Nanobody variants against a BFN domain-containing protein

A phenylalanine sits on a helical stretch near the C-terminus of the target, a BFN domain-containing protein. Its ring belongs to a largely nonpolar site that also takes in a neighbouring helix, the edge of a strand and a helix from earlier in the chain.

The target sequence is: MLIEMKVEGLLFDPRSGMYILLLQQVDGEETLPIWIGKPEADSIALALGKVLTPRPLTHDLIKNILDELEVRITKVVITDLIDNTYYALIYTHDGIREKTIDSRPSDAVAIALRVQAPIFVEEGIFELRKADELEEWLKNLKPEDFGNIM

The starting binder, a nanobody, is: EVQLLESGGGEVQPGGSLRLSCAASGFTFKWALMSWYRQAPGKQREWVSTINPGGSTYYAESVKGRFTISRDNAKNTLYLQMSSLRAEDTAVYYCAARLFLVAVPGKPYDPNAIYWGQGTLVTVKP

Numbering runs sequentially along each chain and follows no antibody scheme. Nothing here is measured in a laboratory: the structures are predicted, and each effect is judged by how the model rates the interface.

At the start, the binder's CDR3 loop pairs with the backbone of target Leu10, while CDR2 forms hydrogen bonds to the backbone of target Leu138, Lys139 and Leu141. Side chains from CDR1 and CDR3 meet the target's phenylalanine, Phe146. Each trial is made from, and compared with, the working design, meaning the best variant so far.

The first trial, F100L in CDR3, ranks better than the start. Binder Phe100 lies against target Leu11, Trp137, Leu141 and Phe146. The leucine keeps only Phe146, which binder Arg98 now also reaches. A shorter list of contacts does not explain a gain, though a smaller, more flexible side chain may fit more easily among these bulky residues. Leu100 is carried forward.

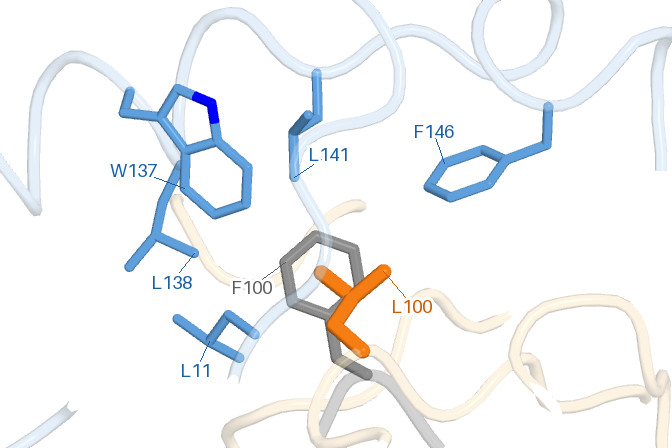
F100L beside target Leu11, Trp137, Leu141 and Phe146, with the old side chain gray, the new one orange and target residues blue. Throughout, dashed lines are the polar contacts of just the one model drawn; the text counts only contacts that most of the models share.

G54I, in CDR2, ranks about level with the working design. The glycine only grazes target Leu138 and Lys139, whereas isoleucine rests against both. Meanwhile binder Asn52 loses its hydrogen bond to the target's Lys139 backbone, and binder Trp31 its packing against target Glu8. Gains and losses may cancel, and Gly54 stays.

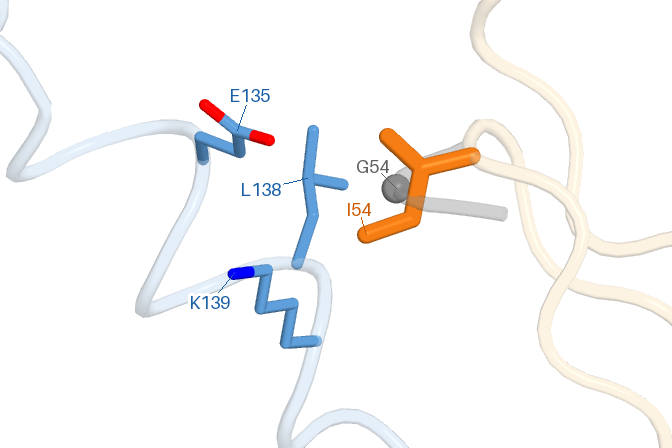
G54I with target Glu135, Leu138 and Lys139.

With L101I in CDR3, predicted binding is essentially unchanged. Leucine covers Gly9 and Leu11 of the target strand. Its isomer, branched closer to the backbone, keeps only Leu11, while binder Leu100 picks up target Leu141. The nonpolar contact seems merely redistributed, and the mutation is left out.

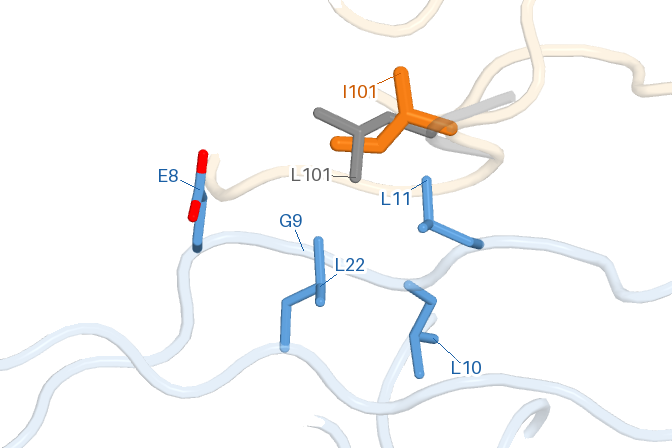
L101I along target Gly9, Leu10 and Leu11.

V104I, further along CDR3, is expected neither to help nor to hurt. Valine skims target Glu8, Gly9 and Leu48, and isoleucine is just as loosely placed near target Gly49. Small shifts elsewhere, including a contact gained between binder Trp47 and target Pro143 and one lost between binder Trp31 and target Leu134, bring no net benefit. Valine remains.

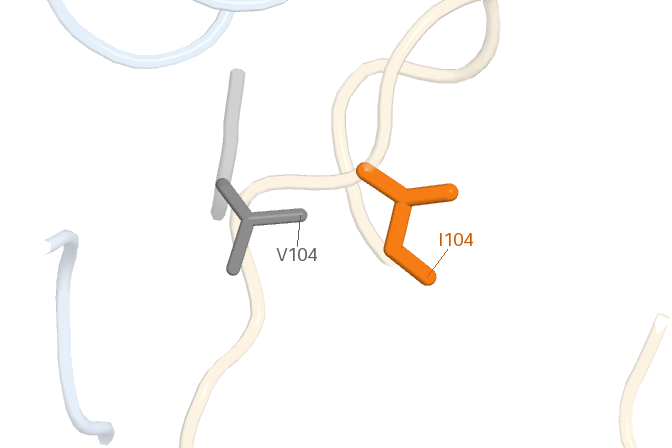
V104I, with the old binder laid onto the new pose and no target residue near enough to draw.

The next trial, G54E, scores about the same as the working design. Like isoleucine, glutamate leans on target Leu138 and Lys139, but binder Asn52 and Ser56 both lose their hydrogen bonds to that lysine's backbone. An acid next to a lysine does not guarantee a useful charge pair, and the glycine is kept.

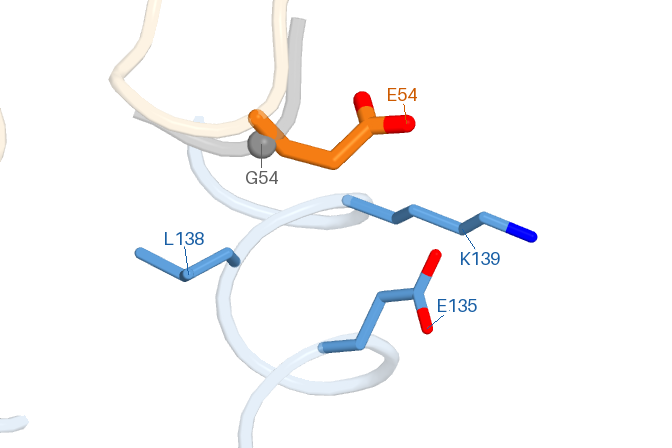
G54E near target Glu135, Leu138 and Lys139.

S56Q, also in CDR2, leaves the ranking where it is. Serine's hydrogen bond to the backbone of target Lys139 gives way to glutamine's packing against the same residue. Binder Asn52 also loses its bond there, while binder Arg98 gains one to the backbone of target Phe146. The exchange appears even and is not adopted.

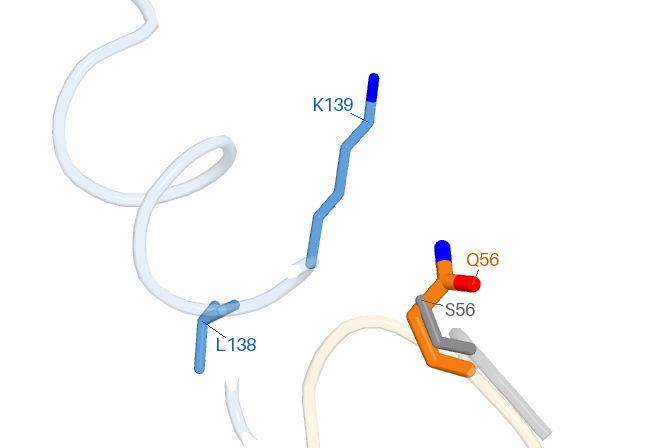
S56Q beside target Leu138 and Lys139.

L33M, in CDR1, scores far above the working design. Leucine reaches only target Phe146, whereas methionine touches both Phe146 and Leu141, and binder Leu101 gains contact with target Leu10. Methionine is longer, unbranched and flexible, which probably lets it follow a nonpolar surface that the forked end of leucine cannot fill. Met33 joins Leu100 in the working design.

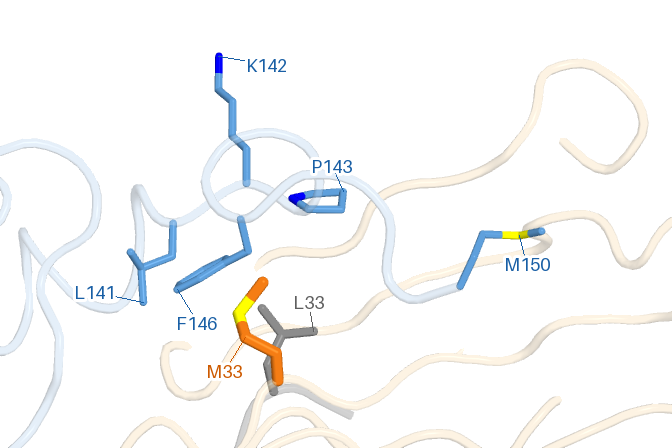
L33M among target Leu141, Pro143, Phe146 and Met150.

By the model, S56V is no more or less likely to bind than this new working design. Valine has no hydroxyl to offer the backbone of target Lys139 and settles against the residue instead, while binder Val102 gains contact with target Phe12. As with glutamine, the serine's hydrogen bond looks replaceable, but Ser56 stays.

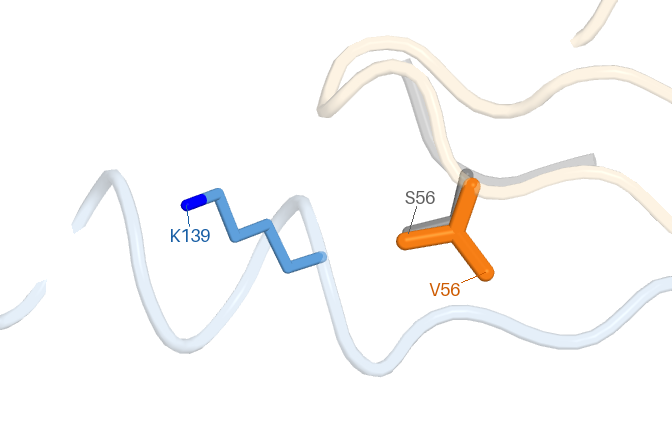
S56V next to target Lys139.

W31Y, G54A and V104F, one in each CDR, together rank about even with the working design. Binder Trp31 hydrogen-bonds to target Glu8 and spreads over Leu11, Leu22, Leu134 and Leu138, of which the smaller tyrosine retains Leu11 and Leu22. The new alanine meets target Leu138 and Lys139, and the phenylalanine meets Leu48, but CDR3 loses packing against target Leu10. Opposing effects could be hidden in this result, and none of the mutations is kept.

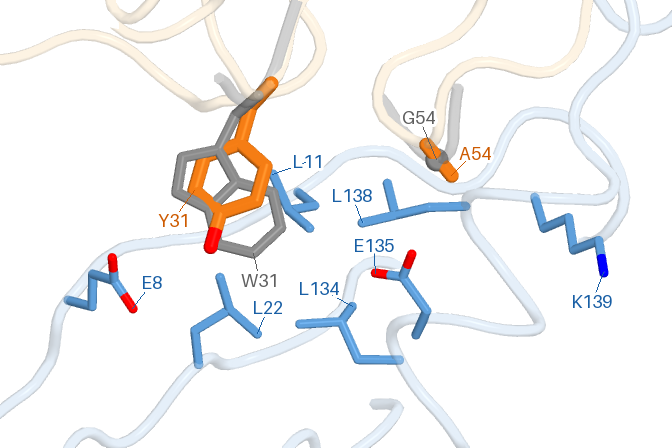
W31Y and G54A with target Glu8, Leu11, Leu22, Leu138 and Lys139.

V104Q makes no appreciable difference to the ranking. Glutamine, like valine, only brushes target Glu8, Gly9 and Leu48. Since polar and nonpolar side chains fare alike here, the position probably lies at the rim of the interface. The working design is unchanged.

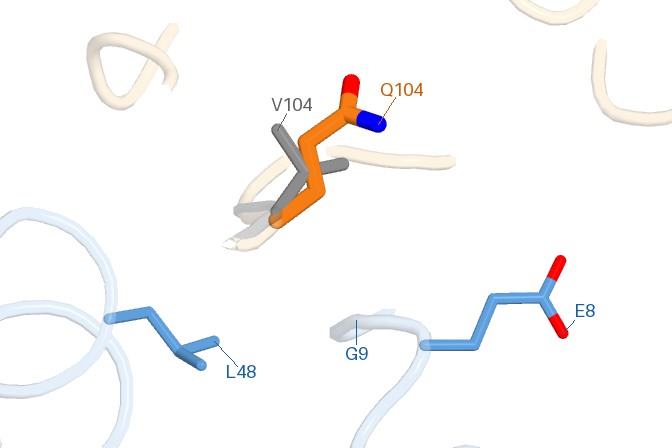
V104Q near target Glu8, Gly9 and Leu48.

P53L, in CDR2, is expected to reduce affinity sharply. Both side chains contact target Leu138. Binder Leu101 loses its contact with target Leu10, and binder Tyr37 gains packing and a hydrogen bond at target Met150, so the contacts do not account for so large a drop. Proline restricts its own backbone and may hold the loop in a shape that suits the target helix. It is retained.

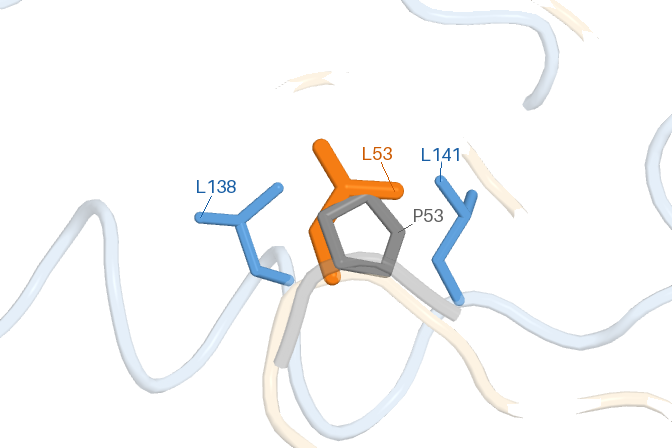
P53L beside target Leu138 and Leu141.

The combination of N52V, S56Y and L100Y ranks far worse. The amide of binder Asn52 bonds to the backbone of target Leu138, Lys139 and Leu141, which valine's side chain cannot do, and the valine touches target Phe146 instead. Binder Tyr56 gives up the serine's hydrogen bond for glancing contact. Binder Tyr100 adds target Leu11 but loses the backbone pairing with target Phe12 that Leu100 makes in the working design, and binder Met33 slips off target Leu141. The loss of polar anchors is a plausible cause, although no single mutation can be blamed. All are discarded.

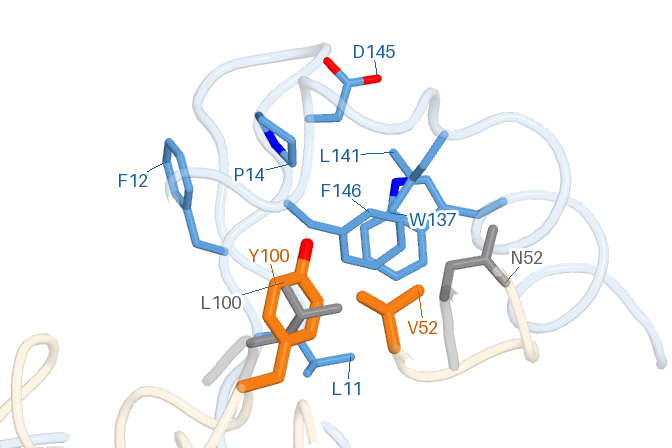
L100Y and N52V with target Leu11, Phe12, Trp137, Leu141 and Phe146.

A trial of M33L, G54A and L100F scores far below the working design. Binder Leu33 falls short of target Leu141. Binder Phe100 touches target Leu138, Leu141 and Phe146 but lacks the backbone bond to Phe12. The alanine lies against target Lys139 and Leu138, and binder Asn52 loses its hold on that lysine. Other trials involving position 54 are neutral, so undoing the two earlier gains is the likeliest cause. Met33, Gly54 and Leu100 remain.

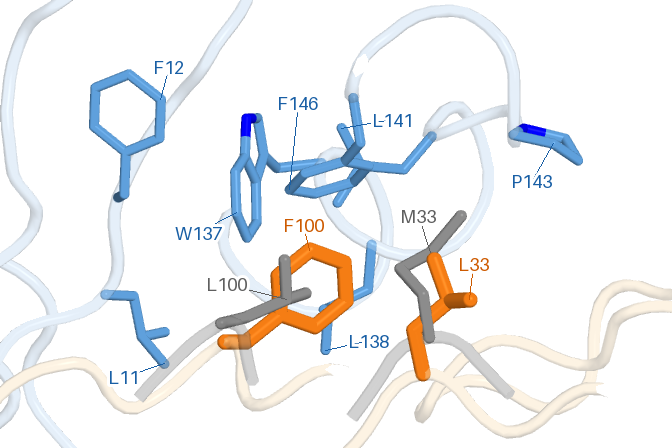
L100F and M33L among target Phe12, Leu138, Leu141 and Phe146.

P105G, in CDR3, is expected to leave affinity much as it is. The proline ring rests on target Leu48, while glycine makes only faint contact with Gly49. Neither this contact nor the ring's rigidity seems essential, in contrast to the sensitivity at binder Pro53. The mutation is not taken up.

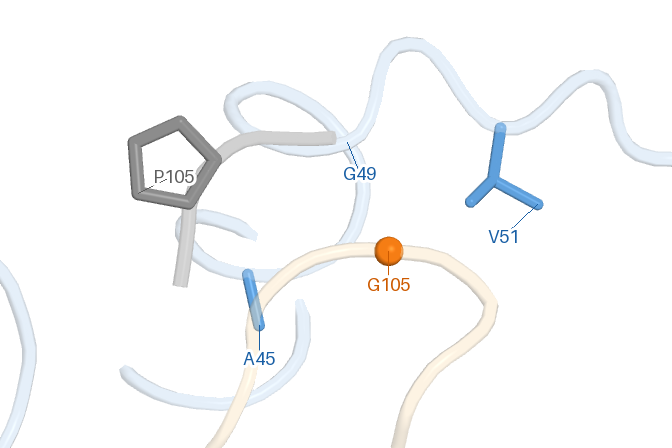
P105G near target Ala45, Gly49 and Val51, with the old binder laid onto the new pose.

With T50W in CDR2 and P105V and I114W in CDR3, the nanobody is less likely to bind, by the model. Binder Trp50 extends the threonine's contact with target Pro143 to Phe146 and Ile149, and binder Tyr109 gains hydrogen bonds to target Tyr19 and Asp42. However, binder Val105 hardly reaches target Leu48, and binder Trp114 loses the isoleucine's contact with target Ile149 without finding a steady partner. The added bulk may disturb the fit, but the effects cannot be separated, and the set is dropped.

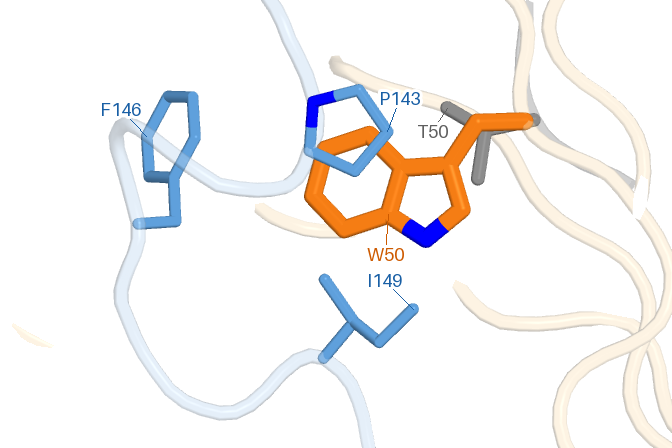
T50W beside target Pro143, Phe146 and Ile149.

W31Y in CDR1, with R98K and P108I in CDR3, ranks better than the working design. Binder Tyr31 keeps target Leu11, Leu22 and Leu138 while giving up Glu8 and Leu134, and binder Lys98 lies against target Phe146 as the arginine does. Where proline only approaches target Gly49 and Val51, binder Ile108 sits against Ala45 and Gly49, small residues that leave room on their helix for a larger partner. Binder Val102 also gains target Phe12. The isoleucine's packing is a reasonable explanation, but no variant isolates it. All three mutations are kept.

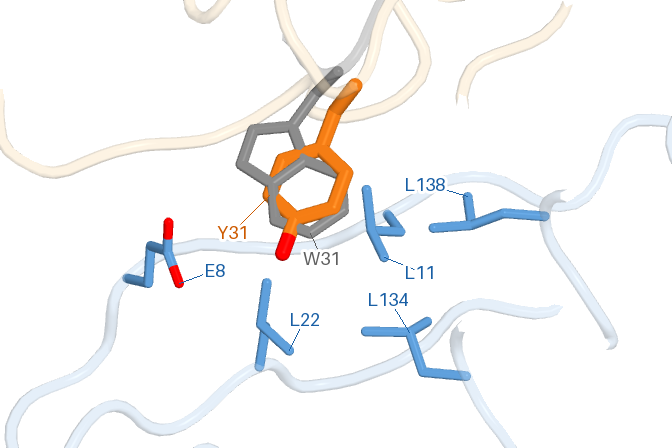
W31Y with target Glu8, Leu11, Leu22, Leu134 and Leu138.

The best design overall carries W31Y, L33M, R98K, F100L and P108I. It ranks far better than the start, and the model is confident of its interface.

Its sequence is: EVQLLESGGGEVQPGGSLRLSCAASGFTFKYAMMSWYRQAPGKQREWVSTINPGGSTYYAESVKGRFTISRDNAKNTLYLQMSSLRAEDTAVYYCAAKLLLVAVPGKIYDPNAIYWGQGTLVTVKP

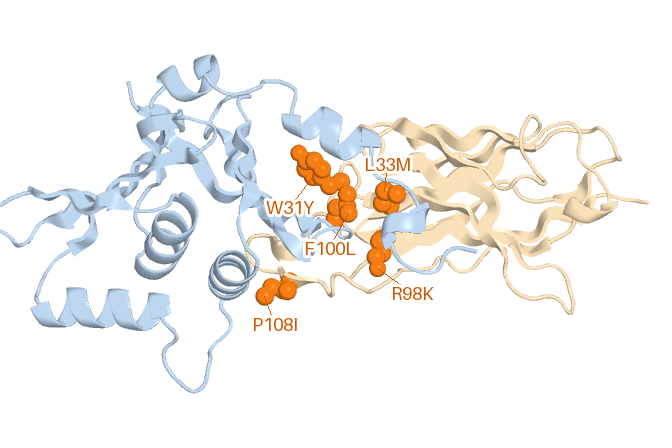
The whole final complex, with the target pale blue, the binder pale orange and side chains that differ from the start as orange spheres.

Against this target, the predictions favor flexible nonpolar side chains around target Leu141 and Phe146. Methionine at binder position 33 has the strongest support, followed by leucine in preference to an aromatic ring at 100. Binder Tyr31 on the target's leucines, Lys98 beside Phe146 and Ile108 against the helix at Ala45 are supported only as a group.

The favored designs also grip the target's backbone. Binder Asn52, Ser56 and Tyr58 supply hydrogen bonds along target residues 138 to 141, with Pro53 probably shaping their loop, while the CDR3 main chain pairs with target Leu10, Phe12 and Leu48. Binder positions 54, 56, 101, 104 and 105 tolerate the single mutations tried but gain nothing from them. The predictions argue against leucine at binder position 53 and, less certainly because they come with other mutations, against a nonpolar residue at 52 or tryptophans at 50 and 114. They favor a close fit that preserves the bonds to the target's backbone over bulk that simply touches more residues.